Nanobody designs against a bacterial DUF5615 family PIN-like protein

The target is a DUF5615 family PIN-like protein from Bacteria. Residues are numbered sequentially along each chain.

Target sequence: MGEPIRFYFDHHVPAAVADGLRRRGIDVLTSTEAGRSRARDLDLVRLSRDEGRVIVTFDEDFLVLAGEVEDHAGIVYCPATKYGIGQLIHALFLVHGVLDVVDMRNHVEFL
Starting nanobody, the first working design: QVQLQESGGGLVQAGGSLRLSCAASGSLFGFFLTGWYRQAPGKEREFVAGIYIGGGILYADSVKGRFTISRDNDTVYLQMNSLKPEDTAVYYCAAIDFPDEDDEEAYEYWGQGTQVTVSS

The structures and binding effects described here are plausible, but all of them are computed and none has been measured.

The first design combined phenylalanine 32 to tyrosine, tyrosine 52 to arginine and isoleucine 96 to aspartate, in the binder's first, second and third binding loops (CDR1, CDR2 and CDR3). This variant was predicted to lose a great deal of affinity, so the working design stood. Phe32 had packed on target Tyr83, Gln87, His90 and Ala91, and Tyr52 on target Tyr83, Ala91, Leu94 and Leu111, while Ile96 only grazed His90. The variant had no reliable modelled placement. Putting charge at two largely nonpolar contacts may have contributed, though the three replacements cannot be separated.

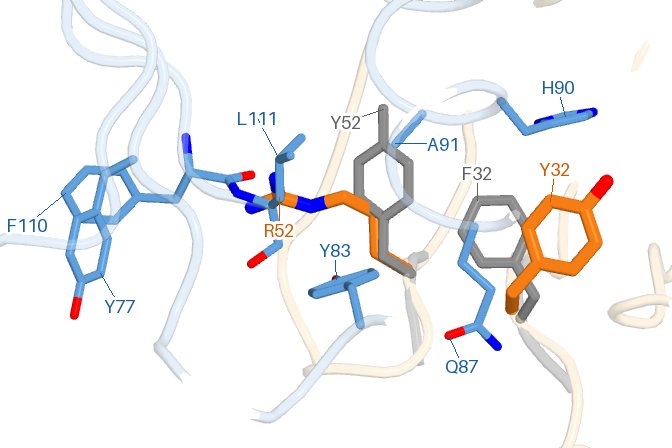
Phenylalanine 32 to tyrosine and tyrosine 52 to arginine, laid onto the earlier pose near target Tyr83, Gln87, His90, Ala91 and Leu111, with old side chains gray, new ones orange and target residues blue. Only one of the repeated predictions is pictured each time, with dashes for its possible hydrogen bonds; some don't hold up in repeat predictions, and the text doesn't count them.

Glycine 56 to leucine in CDR2, with phenylalanine 98 to glutamate and glutamate 101 to leucine in CDR3, set against the working design: predicted much worse, and not adopted. Gly56 had lightly touched target Phe110 and Leu111. Phe98 had packed on Gly86, Gln87 and His90, and Glu101 on Gly84 and Gln87, with backbone-to-backbone hydrogen bonds to Gly86 and Gln87. No dependable pose emerged for the variant. A charged side chain is a poor substitute for an aromatic one in a packed contact, which may be part of the reason.

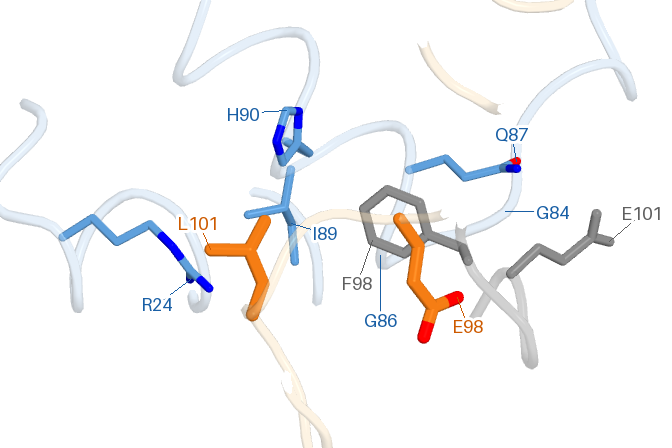
Phenylalanine 98 to glutamate and glutamate 101 to leucine, laid onto the earlier pose near target Gly84, Gly86, Gln87, Ile89 and His90.

With phenylalanine 32 to tyrosine, glycine 55 to methionine and leucine 58 to threonine, the binder's association with the target was predicted to deteriorate sharply, and the working design was kept. Leu58, in CDR2, had packed on target Leu94, Val95, Val98 and Leu99, a greasy patch. Gly55 had just met Tyr83. The model again gave no trustworthy placement. Threonine is smaller and more polar than leucine, so it probably suits that patch less well, but its share of the loss is unknown.

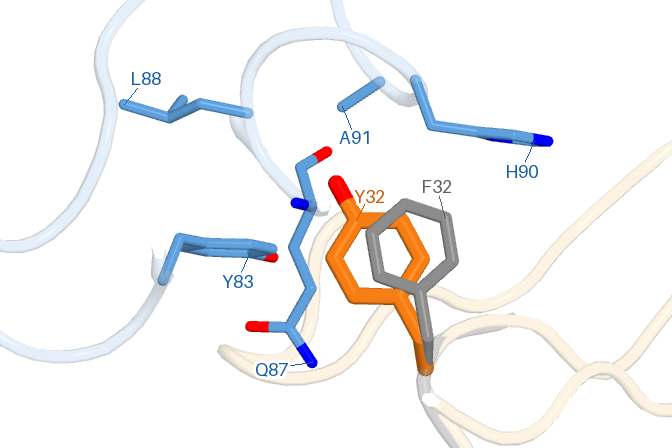
Phenylalanine 32 to tyrosine, laid onto the earlier pose near target Tyr83, Gln87, Leu88, His90 and Ala91.

Under glycine 56 to leucine, leucine 58 to isoleucine and isoleucine 96 to arginine, the predicted affinity moved far downward, and the working design did not change. Isoleucine is as nonpolar as leucine, yet its branching differs, and the Leu58 patch may be sensitive to shape. Arginine, meanwhile, put a charge where Ile96 had only skimmed target His90. With no firm pose for the variant, the contacts cannot say which replacement mattered.

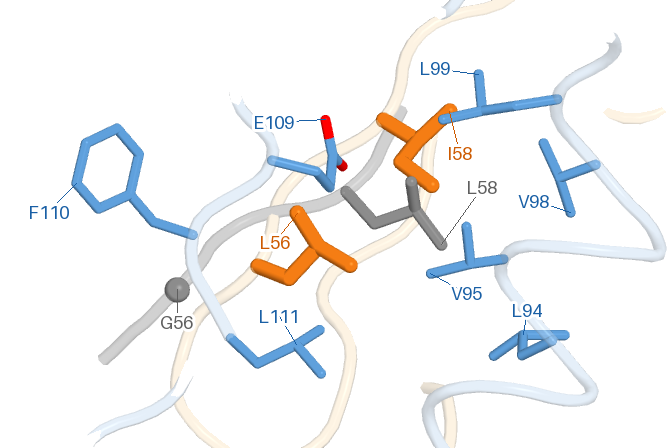
Leucine 58 to isoleucine and glycine 56 to leucine near target Leu94, Val95, Val98, Leu99, Glu109, Phe110 and Leu111.

Leucine 58 to phenylalanine, phenylalanine 98 to leucine and aspartate 102 to tyrosine were swapped into the working design together, and the change was predicted to impair binding severely; it was dropped. Phe58 kept all of Leu58's contacts and added target Glu109. Leu98 still packed on Gln87 and His90 but lost Gly86. Tyr102 had no steady contact, whereas the Asp102 side chain had hydrogen-bonded to the backbone of target Ile85. The Gly54 backbone hydrogen bond to Tyr83 also went. The loss of polar contacts may outweigh the extra packing.

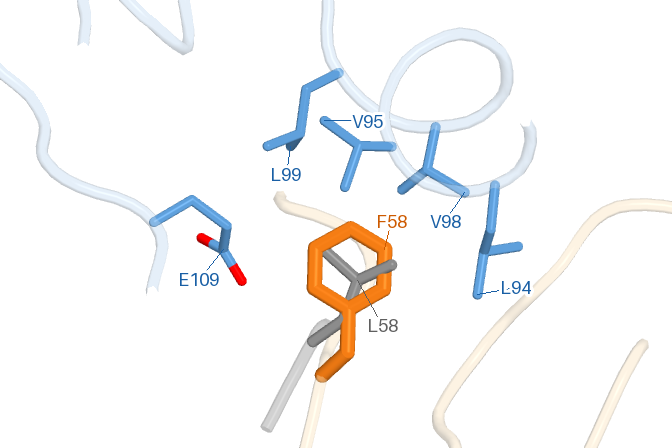
Leucine 58 to phenylalanine near target Leu94, Val95, Val98, Leu99 and Glu109.

The next variant carried one replacement, leucine 33 to tryptophan in CDR1, and was predicted to lose much of its affinity, leaving the working design in place. Trp33 still packed on target Leu94, as Leu33 had, and the binder's Tyr52 side chain gained a hydrogen bond to the backbone of Ala91. However, framework residue Phe47 lost its packing on Leu94. The larger ring system may have crowded a spot that leucine shared comfortably with Phe47.

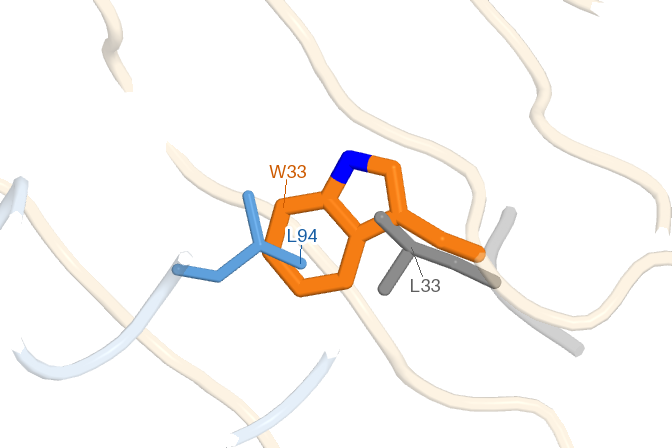
Leucine 33 to tryptophan near target Leu94.

Leucine 58 to lysine, phenylalanine 98 to isoleucine and glutamate 101 to glycine, measured against the working design: predicted much worse, and set aside. The variant had no settled pose, so none of the earlier contacts at these positions could be confirmed. Lysine would bring a charge to the nonpolar patch of target Leu94, Val95, Val98 and Leu99, a likely handicap, but the other two replacements could also have contributed.

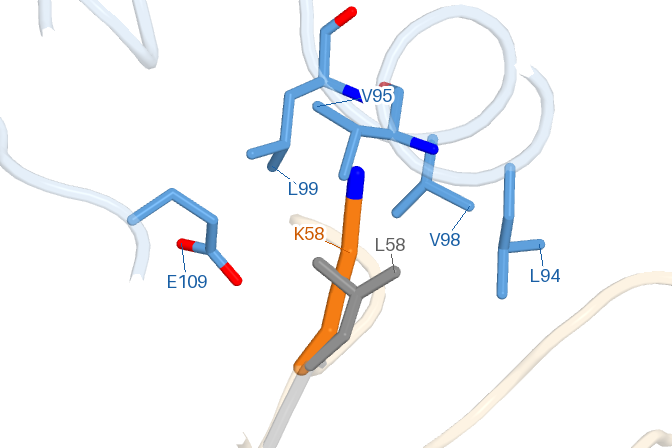
Leucine 58 to lysine, laid onto the earlier pose near target Leu94, Val95, Val98, Leu99 and Glu109.

With glutamate 101 to lysine alone, the association was predicted to improve, and this became the working design. Lys101 kept the packing on target Gly84 and Gln87 and the backbone-to-backbone hydrogen bonds to Gly86 and Gln87, adding one to Ile85. Since the contacts changed so little, part of the benefit may come from placing a positive charge in a CDR3 crowded with aspartates and glutamates.

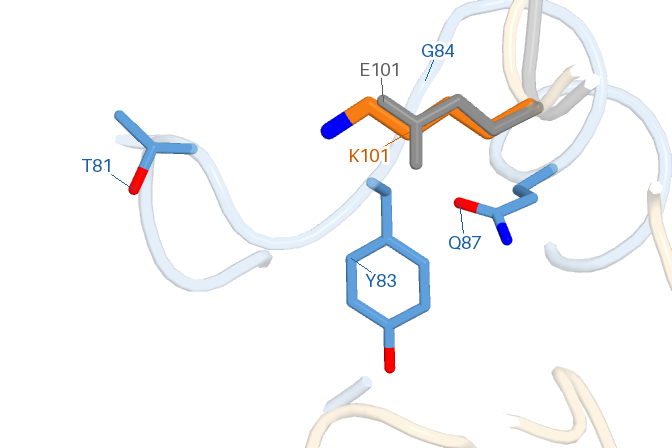
Glutamate 101 to lysine near target Thr81, Tyr83, Gly84 and Gln87.

Under isoleucine 53 to leucine in CDR2 with aspartate 103 to serine and alanine 106 to histidine in CDR3, the predicted affinity hardly moved, and the working design was retained. Leu53 touched target Tyr83 more lightly than Ile53 had, and the binder's Tyr52 stopped packing on Tyr83. Ser103, like Asp103, merely brushed Gly86. His106 gained packing on His90, an aromatic contact that may have offset the weaker hold on Tyr83.

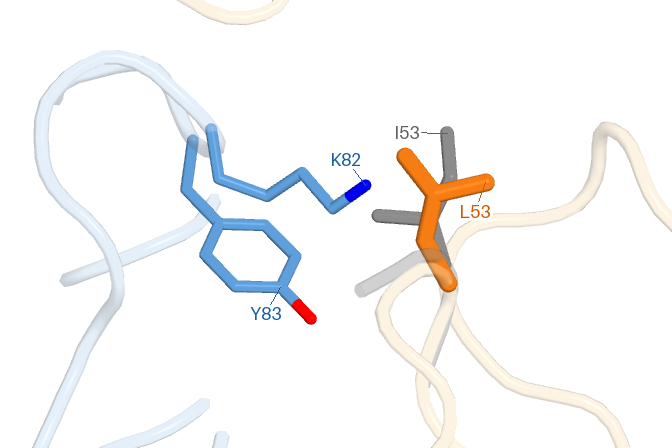
Isoleucine 53 to leucine near target Lys82 and Tyr83.

Glycine 56 to phenylalanine, leucine 58 to valine and isoleucine 96 to arginine were introduced together, and the swap was predicted to impair binding badly; the working design remained. At this stage Leu58 packed on target Leu94, Val98 and Leu99. Valine is nonpolar but shorter, so it may fill that patch less fully. The variant's pose was unreliable, and the combination hides each replacement's effect.

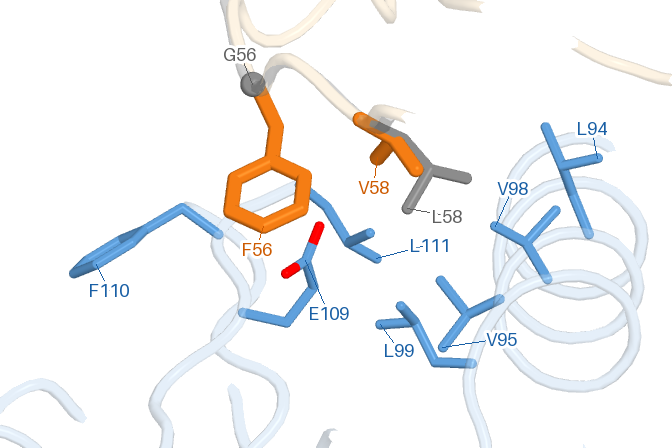
Leucine 58 to valine and glycine 56 to phenylalanine, laid onto the earlier pose near target Leu94, Val95, Val98, Leu99, Glu109, Phe110 and Leu111.

The variant with tyrosine 52 to tryptophan, glycine 56 to lysine and aspartate 103 to threonine was predicted to lose affinity heavily and was not carried forward. Lys56 formed a salt bridge with target Glu109 and packed on Phe110 and Leu111, while Thr103 gained a backbone-to-backbone hydrogen bond with Gly86. Against that, Trp52 gave up Tyr83 and Leu111, Ile53 and the Gly54 backbone let go of Tyr83, and Leu58 lost Leu99. The new salt bridge apparently did not repay the contacts lost around Tyr83.

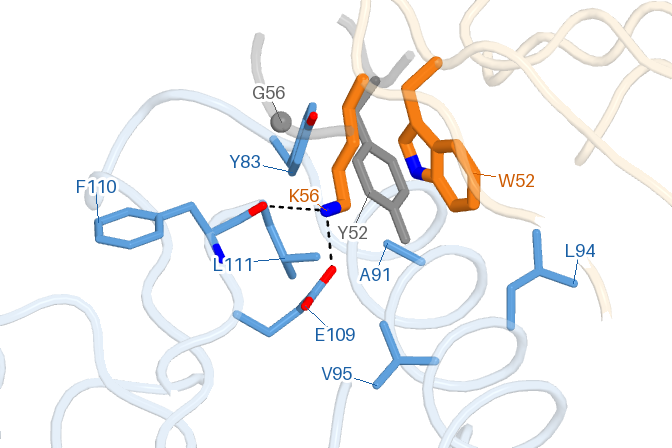
Tyrosine 52 to tryptophan and glycine 56 to lysine near target Tyr83, Ala91, Leu94, Val95, Glu109, Phe110 and Leu111.

Isoleucine 53 to leucine by itself, against the working design: predicted worse, and not taken up. Leu53 packed on target Lys82 as well as Tyr83, but the binder's Tyr52 again lost Tyr83. That lost aromatic contact may explain the decline. The same replacement had been neutral beside serine 103 and histidine 106, so one or both of those may compensate for it.

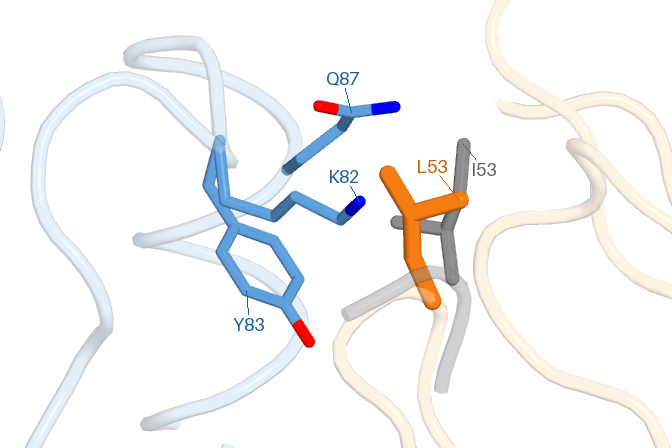
Isoleucine 53 to leucine near target Lys82, Tyr83 and Gln87.

With phenylalanine 32 to tryptophan, tyrosine 52 to proline and glycine 55 to leucine, the association was predicted to deteriorate greatly, and the working design stayed. Phe32 and Tyr52 both packed on target Tyr83 and Ala91, and the variant had no credible pose in which to replace those contacts. Proline lacks tyrosine's aromatic ring and stiffens the backbone, a plausible but unisolated cause.

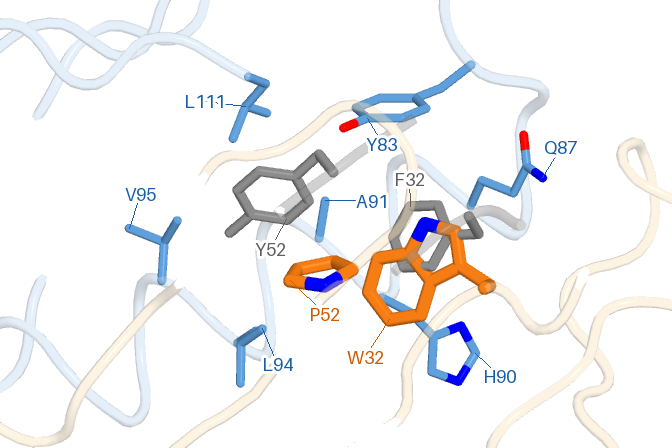
Phenylalanine 32 to tryptophan and tyrosine 52 to proline near target Tyr83, Gln87, His90, Ala91, Leu94, Val95 and Leu111.

Under the single replacement aspartate 97 to arginine, at the start of CDR3, the predicted affinity moved far downward, and the working design was unchanged. Asp97 had made no steady contact with the target, and the variant had no dependable placement. The contacts therefore do not explain the loss; reversing the charge may disturb the loop itself.

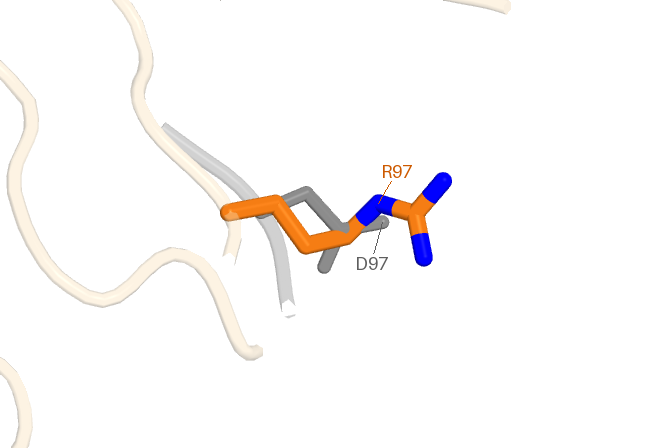
Aspartate 97 to arginine, laid onto the earlier pose, with no target residue close enough to be drawn.

Leucine 33 to isoleucine, leucine 58 to valine and glutamate 104 to tryptophan, swapped in together, were predicted to impair binding strongly, and the working design was kept. Glu104, in CDR3, had formed a salt bridge with target Arg23 and Arg24 and packed on Ile89. Tryptophan carries no charge to pair with those arginines, a likely cost, although the two leucine replacements may have added to it. No firm pose was available.

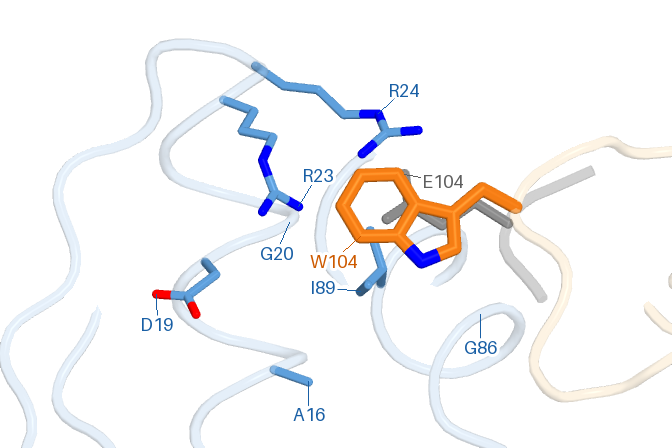
Glutamate 104 to tryptophan near target Ala16, Asp19, Gly20, Arg23, Arg24, Gly86 and Ile89.

The variant with tyrosine 52 to leucine, isoleucine 57 to leucine and proline 99 to glutamate was predicted to gain affinity and became the working design. Leu52 kept only the packing on target Leu111, giving up Tyr83 and Ala91. Leu57 brushed Glu109 and Phe110 just as Ile57 had, and neither Pro99 nor Glu99 held a steady contact. The binder's Asp102 gained a backbone-to-backbone hydrogen bond with Gly86, which may have helped, but the contacts do not fully account for the gain or assign it to one replacement.

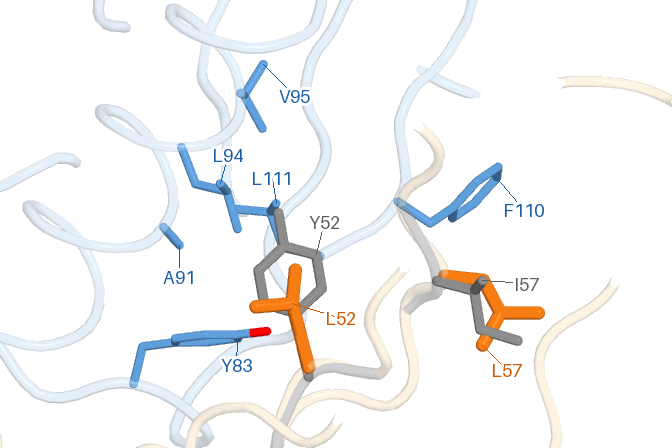
Tyrosine 52 to leucine and isoleucine 57 to leucine near target Tyr83, Ala91, Leu94, Val95, Phe110 and Leu111.

Glycine 55 to serine alone, against the working design: predicted much worse, and rejected. Gly55 had only grazed target Leu111, and Ser55 made no steady contact. The larger changes were nearby and in CDR3: Leu52 lost Leu111, the Gly54 backbone lost its hydrogen bond to Tyr83, and Asp102 lost its backbone bond with Gly86. Glycine's flexibility may be what lets this loop settle properly.

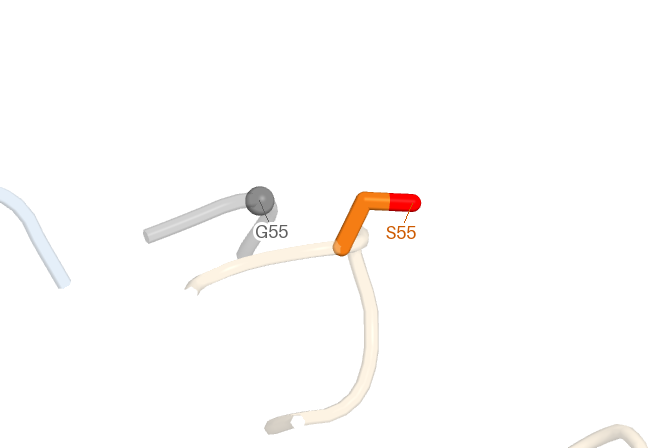
Glycine 55 to serine, with no target residue close enough to be drawn.

With glycine 55 to phenylalanine, phenylalanine 98 to histidine and lysine 101 to arginine, the association was predicted to deteriorate sharply, and the working design held. Phe55 packed on target Glu109, Phe110 and Leu111, His98 kept Phe98's contacts, and the Arg101 side chain added hydrogen bonds to the backbones of Thr81, Lys82 and Tyr83. Yet Ile53 lost its packing on Tyr83, and the Gly54 backbone bonded to Lys82 instead of Tyr83. More contacts did not mean a better prediction; bulk at position 55 may have shifted the loop.

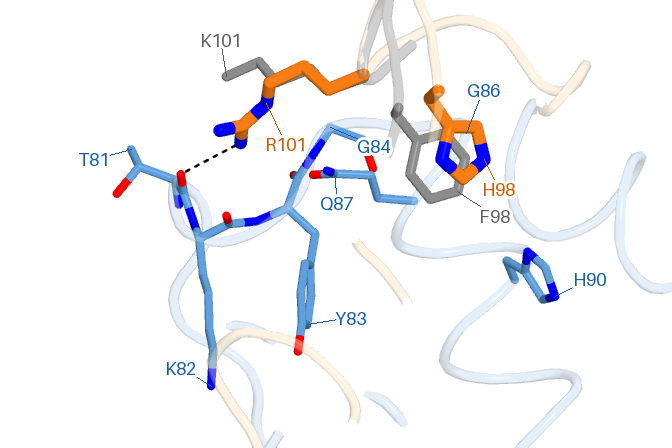
Lysine 101 to arginine and phenylalanine 98 to histidine near target Thr81, Lys82, Tyr83, Gly84, Gly86, Gln87 and His90.

The best design overall therefore carried tyrosine 52 to leucine, isoleucine 57 to leucine, proline 99 to glutamate and glutamate 101 to lysine, and was predicted to bind far better than the start.

Best design: QVQLQESGGGLVQAGGSLRLSCAASGSLFGFFLTGWYRQAPGKEREFVAGILIGGGLLYADSVKGRFTISRDNDTVYLQMNSLKPEDTAVYYCAAIDFEDKDDEEAYEYWGQGTQVTVSS

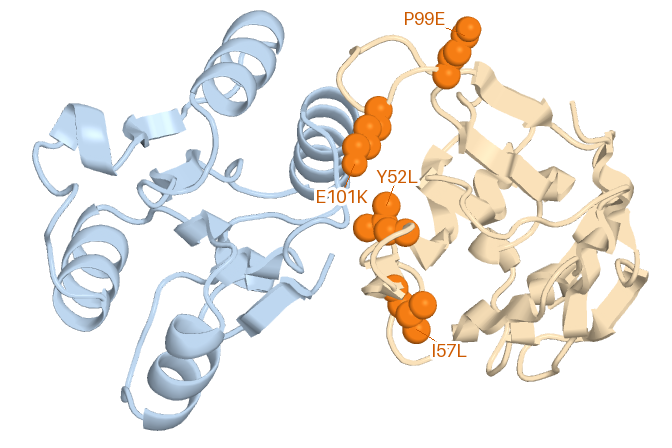
The whole complex of the best design, target pale blue and binder pale orange, with the side chains that differ from the start shown as orange spheres.

For this target, the predictions favor a nonpolar core. Leu58 belongs on target Leu94, Val95, Val98 and Leu99, with Leu33 and Phe47 beside it; tryptophan at 33 was harmful alone, and all five alternatives tried at 58 sat in losing combinations. Phe32 and Phe98 serve the surface around Gln87 and His90, and every substitute there also came in a losing group. Leucine was the only replacement at 52 to appear in an improved design, though its own effect is unproven. In CDR3, lysine is favored at 101, and an acid at 104 suits target Arg23 and Arg24. Asp102 is worth keeping for its hydrogen bond to Ile85. Keep Gly55, since even serine was predicted to be costly, and Asp97, despite its lack of contact. Ile53 looks better than leucine unless other changes compensate. Be wary of filling Gly56 or placing a charge at 96, although neither was tested alone. Above all, check whether a new contact preserves the Gly54 backbone bond to Tyr83, because added contacts elsewhere did not rescue designs that lost it.